Trial by Trial: Fitting a Small Binder to an SCP Domain-Containing Protein

The target is an SCP domain-containing protein from Teleostei; the sequence may be one domain of it.

Target sequence: MAGASFEQEFLDTHNAYRRKHGTPELTLSRDLCNSAQEWADHLVAINTMQHSNTNNGENLYYTWSSAPNTLTGKEAVDNWYSEMKDYNFSKPGFTSNTSHFTQVVWKESTEVGVGLGINGETVFVVGQYNPAGNMNMEGYFINNVLPEGGGEKNTSGSDTSSQPPRSEATCTVL
Starting binder, the first running best: MSEALKREAIDMGEIMEAAKAIPGIVRLIVEAYPFGIYLLTLIDKDGKERKIIIKFPRDPNQQ

Modelled complex:
């Protein structure tokens, strides 16, 4: 079970990265922590990397270490965020290899929870988000995945359209 | 979970046993991506990383 220090590090690390992108801070949700913990316990029981059946946004992290584990709540978030190096801000959209990063900084997500599953030397970290990020509808990535330092400037861009354009694009929760 | 996501699940027991058999490896990180792609980061005692991409398992009934 994730402890309070682990949960706070997990939250603080998200919010440090989100500040770099001008994105409002997340709050820790006990409901999302309970949901994420249930899934982490399941992953431990079946020893498998697999997404949950929830409608929450979700990032997964697995690690094994031969030394006594001092895994911090920061570590998984750093790994997820590192995918930013592969994200093309000039062509916003879903790509599989950046989906953890885009969920971390997803502007419209307001709550986060974390679950921690430990079995001996192995650890599963489950992050869950509400509202879910990575919605692949027209306008959603450009509006939710801001470049570093870009949040304040994007306000002027939205003044020419008060609404995302109407689109036939299919909404996909990832 | 969608049926596709279930079929792209990876058994960590075999992966961990293989990683532990490599001399000098003290840490493994696994990240899951869509379409059965997994990135393994192997870390030795000096902090040196090796990255391995595994495509596993593939749905045999893809149409």
């Amino acid at each position: 079970m994730a402890g309070a220090s682990f949960e706070q590090e997990f939250l603080d690390t998200h919010n440090a990265y989100r500040r770099k992108h001008g994105t409002p801070e997340l709050t820790l949700s006990r409901d999302l922590c309970n949901s994420a913990q249930e899934w982490a316990d399941h992953l431990v029981a079946i020893n498998t990397m697999q997404h949950s059946n929830t409608n929450n946004g979700e990032n997964l992290y697995y690690t094994w270490s031969s030394a006594p584990n001092t895994l911090t709540g920061k570590e998984a978030v750093d790994n997820w965020y590192s995918e930013m190096k592969d994200y093309n801000f000039s062509k916003p959209g879903f790509t599989s290899n950046t989906s953890h990063f885009t969920q971390v900084v997803w502007k419209e997500s307001t709550e986060v929870g974390v679950g921690l599953g430990i079995n001996g030397e192995t650890v599963f970290v489950v992050g869950q988000y509400n509202p879910a990020g990575n919605m692949n509808m027209e306008g959603y990535f450009i509006n939710n995945v801001l470049p570093e330092g870009g949040g304040e400037k994007n306000t002027s861009g939205s003044d020419t359209s008060s609404q995302p354009p109407r689109s036939e694009a299919t909404c996909t929760v990832l | 979970m969608s049926e596709a996501l279930k079929r792209e699940a990876i058994d960590m027991g075999e992966i961990m046993e293989a990683a532990k058999a490599i001399p000098g490896i003290v840490r493994l990180i696994v990240e899951a991506y869509p379409f059965g792609i997994y990135l393994l980061t192997l870390i030795d005692k000096d902090g040196k990383e090796r990255k391995i991409i595994i495509k596993f398992p593939r749905d045999p009934n893809q149409q």

Nothing here was measured in a laboratory: the structures are computed, and each effect is called from a structure prediction model's own rating of the interface.

1. Problem: What's the likely effect of M12W/L28T on the starting binder?
Solution: Likely a large loss in binding, so neither swap is kept. In the running best, M12 on the binder's first helix lies against target residues N47, T48, M49, Y62 and F124, and its backbone hydrogen-bonds to N47. L28, on the first strand, pairs backbone to backbone with target W64 and rests its side chain there. The variant has no reliably placed interface, so its new contacts can't be read. Threonine offers less greasy surface than leucine, which may contribute, but the two swaps are not separated.

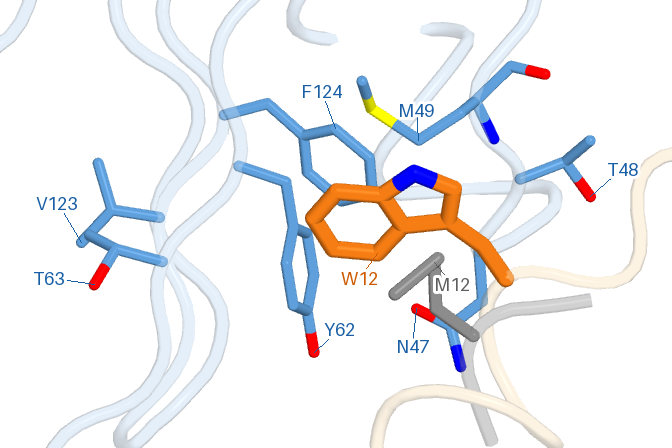
Close-up of M12W, laid onto the earlier design's pose, with the old side chain gray, the new one orange and target residues N47, T48, M49, Y62, T63, V123 and F124 blue. Each close-up shows one of several predicted models, with close polar atoms joined by dashes; the text goes by what most predictions agree on, which may be fewer bonds.

2. Problem: How would binding to the target shift if the binder took on L28V/I29M?
Solution: It would probably not shift, and the running best stays as it is. Both positions are on the first strand. V28 keeps leucine's backbone hydrogen bonds to target T63 and W64 and still covers W64; M29 still rests on target Y61, as I29 does. Each swap trades one nonpolar side chain for another, which probably explains the small effect.

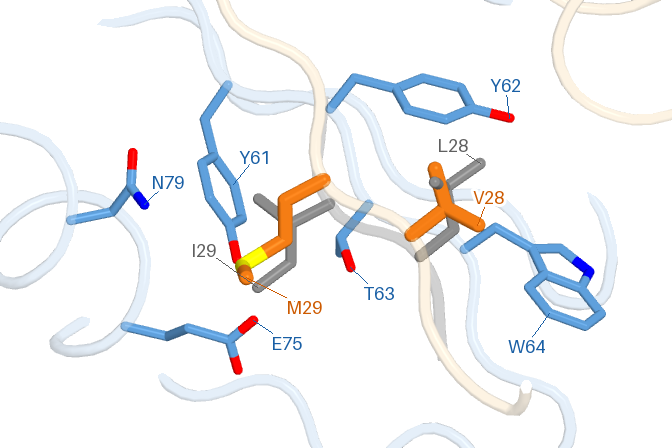
Close-up of L28V and I29M with target residues Y61, Y62, T63, W64, E75 and N79.

3. Problem: Does the I25M/A32K variant show enhanced affinity over the running best?
Solution: No, comparable affinity is predicted, and the swaps are dropped. Residue 25, in the loop before the strand, only grazes target W64 with either side chain. At strand position 32, lysine reaches target M49, Q50 and H51, while the backbone hydrogen bond to H100 remains. Elsewhere, A9 loses its contact with Q50 and I10 its backbone bond to M49. The new lysine contacts may simply be offset by these losses.

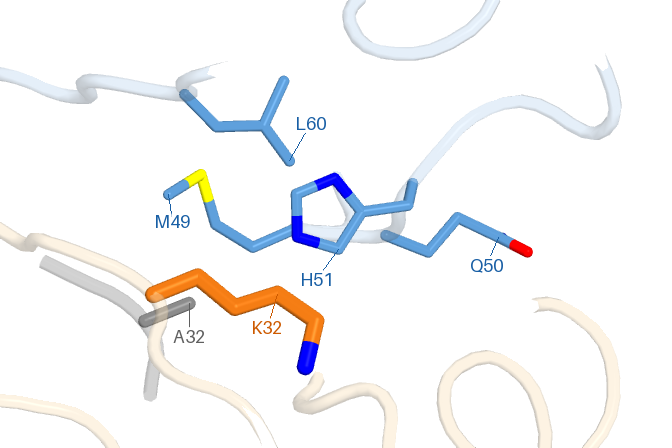
Close-up of A32K with target residues M49, Q50, H51 and L60.

4. Problem: Should I expect M1D/I25V to leave binding to the target intact, or change it?
Solution: Leave it intact, by the prediction; the running best is unchanged. Residue 1, at the binder's start, has no lasting target contact as methionine or as aspartate. Residue 25 merely brushes target W64 both before and after. With so little touching the target at either place, a negligible effect is unsurprising.

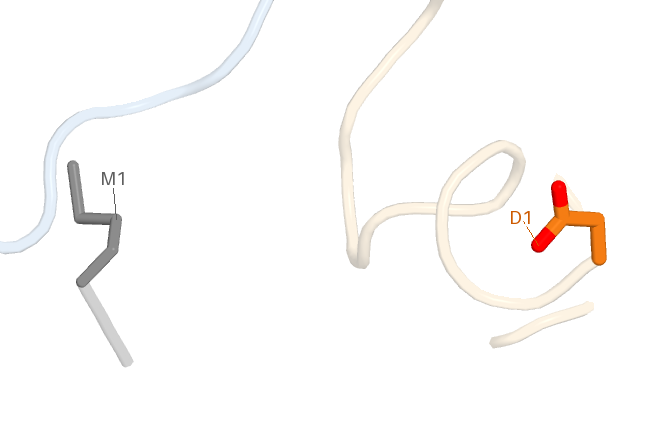
Close-up of M1D, with the old binder laid onto the new pose and no target residue close enough to be drawn.

5. Problem: Will E31A/P34I let the binder engage the target more strongly?
Solution: No, about as strongly, according to the model, so the running best keeps E31 and P34. Both sit on the first strand. E31 lies near target E83, a like-charged neighbor, while P34 rests on F94 and S96. In the variant neither new side chain holds a lasting contact, and the binder is placed differently. Removing a charge clash could offset the lost proline contacts, but the changed placement makes that uncertain.

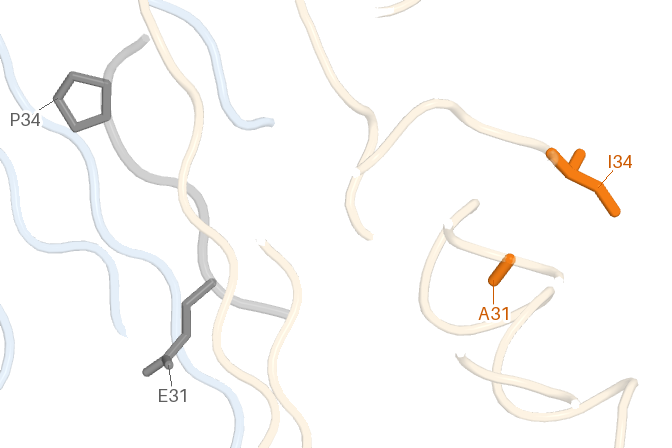
Close-up of E31A and P34I, with the old binder laid onto the new pose and no target residue close enough to be drawn.

6. Problem: Is A9S/L28K expected to increase the affinity of the binder for the target?
Solution: No; a large decrease is expected, and both swaps are rejected. A9, on the first helix, touches target Q50, while L28 covers W64 and pairs with it through the backbone. No trustworthy placement emerges for the variant, so what S9 and K28 would touch is unknown. Lysine puts a charge where a nonpolar side chain met an aromatic ring, a plausible cause of trouble, though A9S came with it.

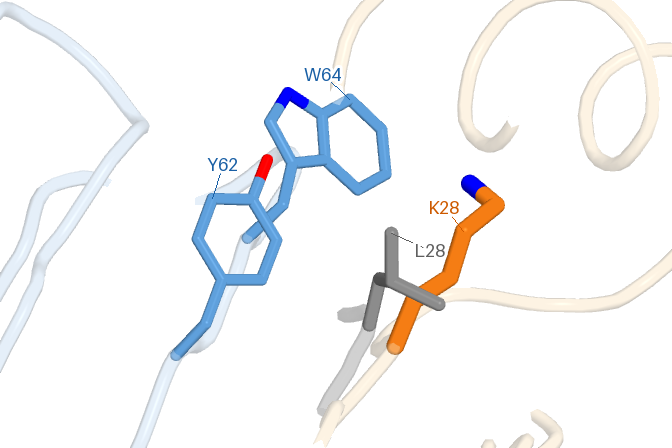
Close-up of L28K with target residues Y62 and W64.

7. Problem: What's the likely effect of M16F/I25F?
Solution: Likely no real change, and the running best stands. M16, on the first helix, lies against target W64, and F16 does the same. F25 gains a firmer contact with W64 than I25 had, but L28 moves its side-chain contact from W64 to Y62. The larger aromatic side chains seem to redistribute contact around W64 rather than add a clear benefit.

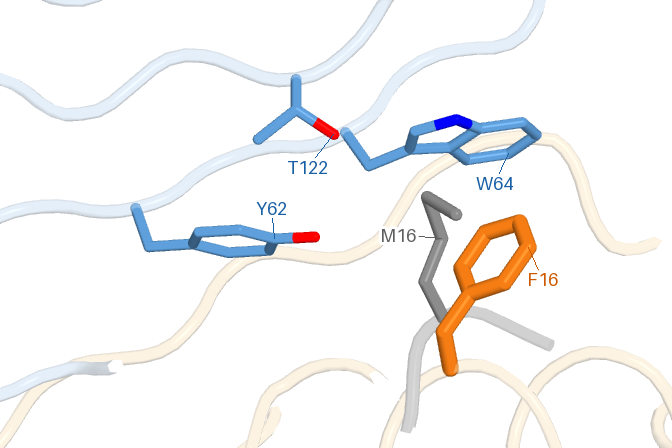
Close-up of M16F with target residues Y62, W64 and T122.

8. Problem: How would binding to the target shift if the binder took on I10V/V26F?
Solution: It would probably not shift, so neither swap is carried forward. On the helix, V10 keeps the backbone bond to target M49 but loses the side-chain contact there, in keeping with its smaller size. At the start of the strand, F26 keeps the backbone pairing with S66 and adds contact with A67. The small loss and small gain may balance.

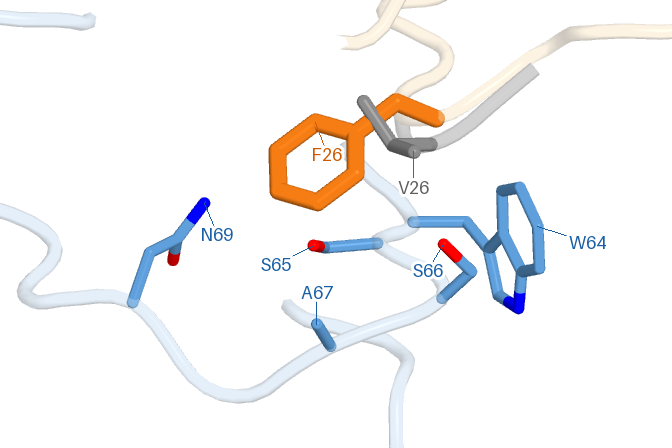
Close-up of V26F with target residues W64, S65, S66, A67 and N69.

9. Problem: Does the K20I/R27W variant show enhanced affinity over the running best?
Solution: No, diminished affinity is predicted, and the running best keeps both basic residues. K20, late in the first helix, lies along target W64 and forms a salt bridge with E121. R27, on the strand, forms one with E75 and hydrogen-bonds to T63. The variant's interface is too uncertain to read. Both swaps discard a positive charge that faces a target acid, which probably hurts, though the share owed to each is unknown.

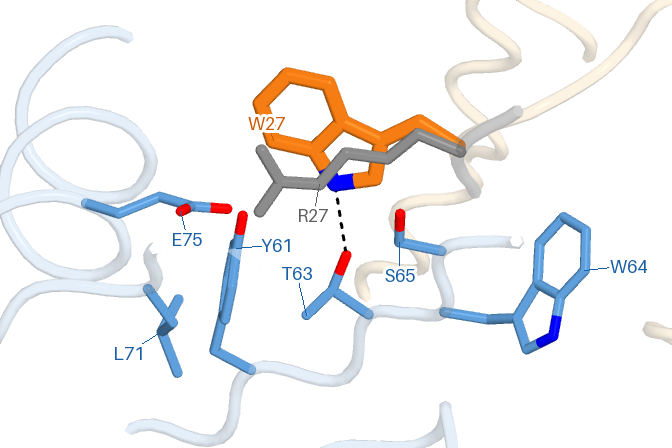
Close-up of R27W with target residues Y61, T63, W64, S65, L71 and E75.

10. Problem: Should I expect V30I/A32Q to leave binding to the target intact, or change it?
Solution: Change it, for the worse, in the model's view; the running best is retained. V30 pairs backbone to backbone with target Y62 and rests on it, while A32 makes a backbone hydrogen bond to H100. The variant cannot be placed with confidence. Both replacements are bulkier, so crowding along this strand is possible, but the contacts offer no proof and don't say which swap matters.

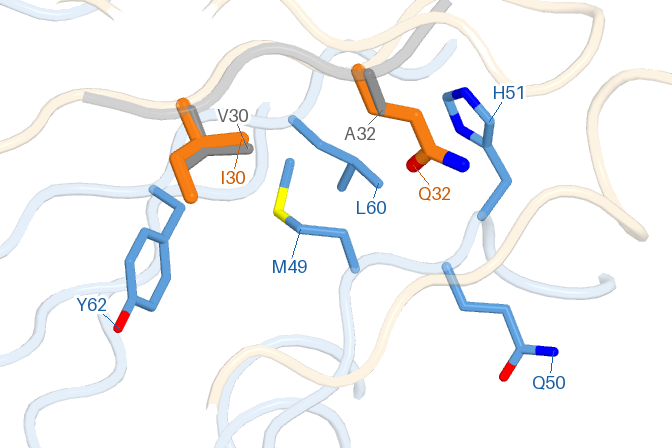
Close-up of V30I and A32Q with target residues M49, Q50, H51, L60 and Y62.

11. Problem: Will E31V/Y33E let the binder engage the target more strongly?
Solution: Yes, more strongly, the prediction says, and both swaps enter the running best. E31 sat near target E83; V31 instead rests on Y61 and H100. Y33 had hydrogen-bonded to E83 and touched S96, N97 and H100; E33 keeps S96 and H100 but now brings its own negative charge near E83. F35 also gains contact with F94. Replacing a poorly matched charge with a nonpolar side chain at 31 is a likely help, though the pair was tested only together.

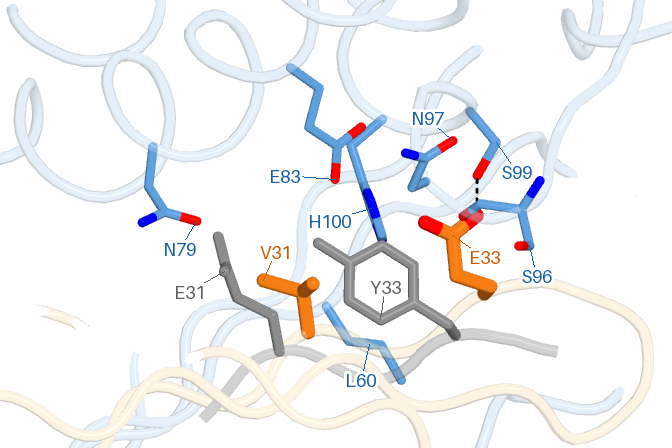
Close-up of Y33E and E31V with target residues L60, N79, E83, S96, N97, S99 and H100.

12. Problem: Is L28T/A32D expected to increase the affinity of the binder for the target?
Solution: No; a large decrease is expected, so the running best keeps L28 and A32. T28 retains the backbone bonds to target T63 and W64 and still touches W64. A32 had rested on H51 and L60 with a backbone bond to H100; D32 loses these and only skims M49 and H51. R27's bond to Y61 and F35's contact with F94 also vanish. A charged side chain probably sits poorly beside L60, but L28T may share the blame.

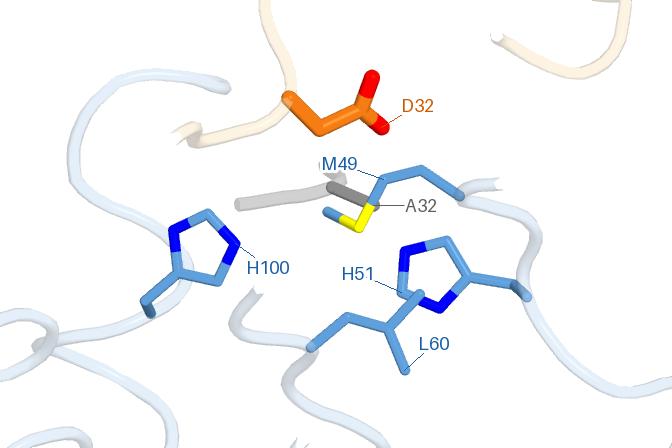
Close-up of A32D with target residues M49, H51, L60 and H100.

13. Problem: What's the likely effect of R7I/V31D?
Solution: Likely a loss in binding, and V31 remains in the running best. R7, on the first helix, barely meets target Q50, and I7 makes no lasting contact. D31 gains hydrogen bonds to N79 and W80 and stays against H100, but gives up Y61 and brings a negative charge near E83. F35 and Y38 lose contacts too, while A32 gains M49. Repulsion from E83 may outweigh the new hydrogen bonds.

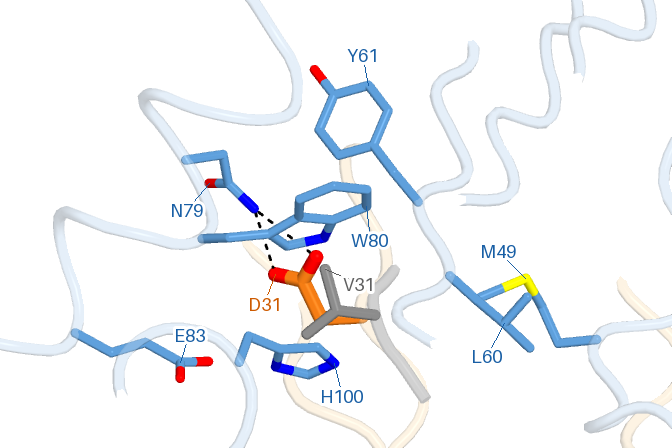
Close-up of V31D with target residues M49, L60, Y61, N79, W80, E83 and H100.

14. Problem: How would binding to the target shift if the binder took on K6F/P34I?
Solution: It would probably not shift, and the running best goes on without them. K6, near the start of the helix, has only passing contact with target H51 and S52; F6 has none that lasts. At the strand's end, I34 rests on F94 just as P34 does. One nonpolar side chain standing in for another there probably costs little.

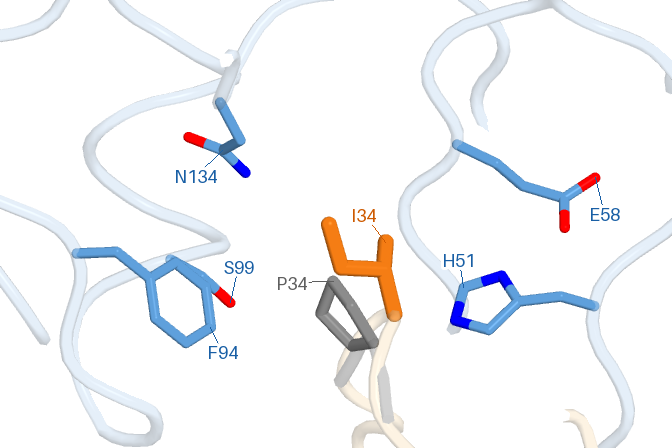
Close-up of P34I with target residues H51, E58, F94, S99 and N134.

15. Problem: Does the A9L/V30Y variant show enhanced affinity over the running best?
Solution: No, greatly diminished affinity is predicted, and both swaps are discarded. On the helix, L9 keeps A9's contact with target Q50 and adds T48. On the strand, Y30 keeps V30's contacts with M49 and Y62 and its backbone pairing with Y62. Only Y38's contact with M49 disappears. These contacts don't account for so large a drop, nor do they show which swap causes it.

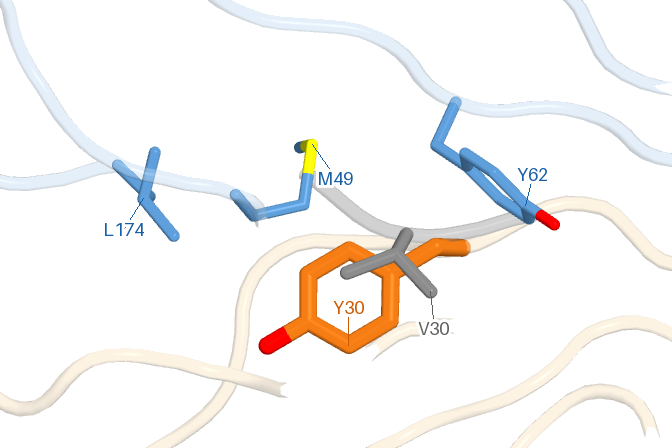
Close-up of V30Y with target residues M49, Y62 and L174.

16. Problem: Should I expect R27I/E33N to leave binding to the target intact, or change it?
Solution: Change it, for the worse, by the prediction; the running best keeps R27 and E33. R27 bonds to target Y61 and T63, touches S65 and forms a salt bridge with E75. I27 only grazes T63, W64 and S65. N33 gains a hydrogen bond to S96 and removes the like charge near E83, but loses contact with H100. Losing arginine's charge opposite E75 is a likely cost, though E33N could contribute.

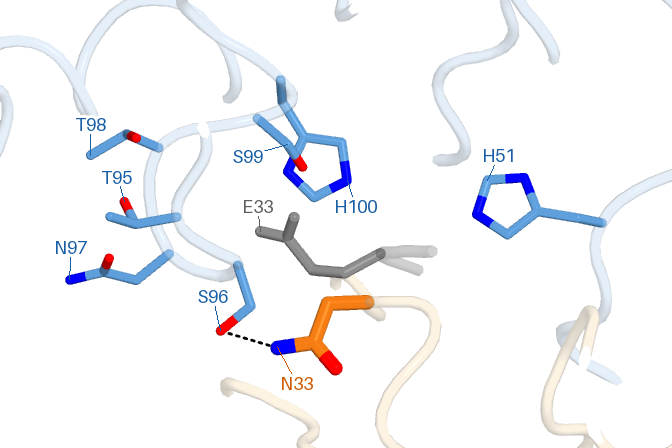
Close-up of E33N with target residues H51, T95, S96, N97, T98, S99 and H100.

17. Problem: Will D11L/D46N let the binder engage the target more strongly?
Solution: Yes, much more strongly, in the model's estimate, and both swaps join the running best. D11, on the first helix, had only slight contact with target N47 and T48; L11 has no steady contact. Residue 46, in a loop, touches nothing on the target before or after. The binder shifts, however: M1 now meets Q50, and the backbones of A9 and G13 bond to T48, while M12 gives up N47 and T48. The gain accompanies this new placement, but the contacts don't reveal how the swaps produce it.

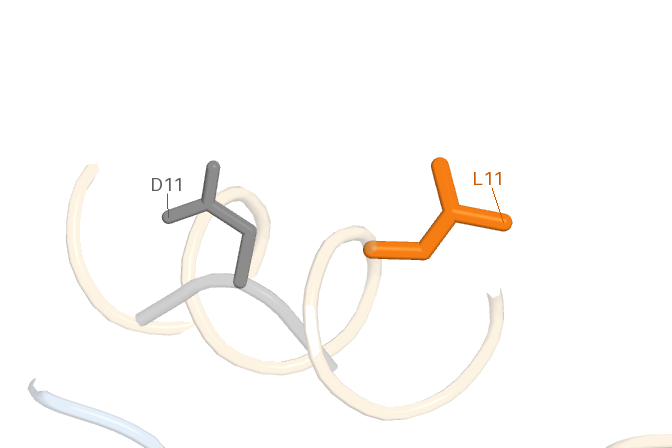
Close-up of D11L, with the old binder laid onto the new pose and no target residue close enough to be drawn.

The last running best is the overall best. It carries D11L, E31V, Y33E and D46N, with a large predicted gain over the starting binder.

Final binder: MSEALKREAILMGEIMEAAKAIPGIVRLIVVAEPFGIYLLTLIDKNGKERKIIIKFPRDPNQQ

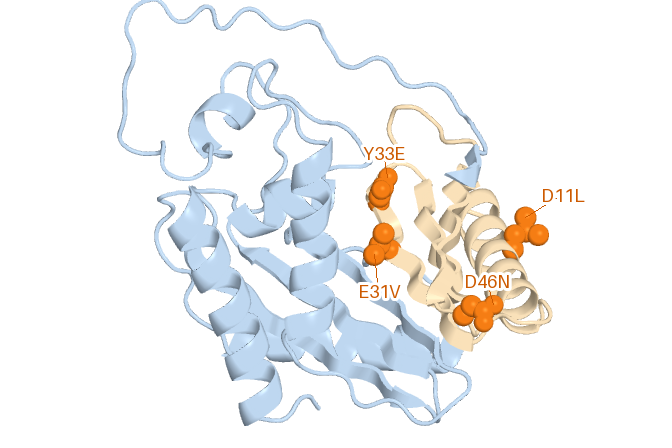
The whole final complex, with the target pale blue, the binder pale orange and the side chains that differ from the start shown as orange spheres.

Problem: What does this target want from a binder?
Solution: The predictions favor a strand, binder residues 26 to 34, paired with target residues 60 to 66, and a helix beside it. At 28, keep a nonpolar side chain: valine does as well as leucine, while every variant with threonine or lysine fares far worse, always alongside another swap. Keep arginine at 27, facing E75. Valine is the safest choice at 30, and small alanine at 32, where lysine is tolerated but the variants with glutamine or aspartate lose. At 31, valine beside Y61 and H100 looks better than an acid near E83. Glutamate at 33 is acceptable despite E83, and in the final model it hydrogen-bonds to S96. Position 34 accepts proline or isoleucine.

On the helix, small A9 and G13 let the backbone meet T48, M16 covers T48, M49 and Y62, and K20 lies along W64. Avoid bulk at 9 and loss of the basic residues at 20 and 27, remembering that these warnings come from paired swaps.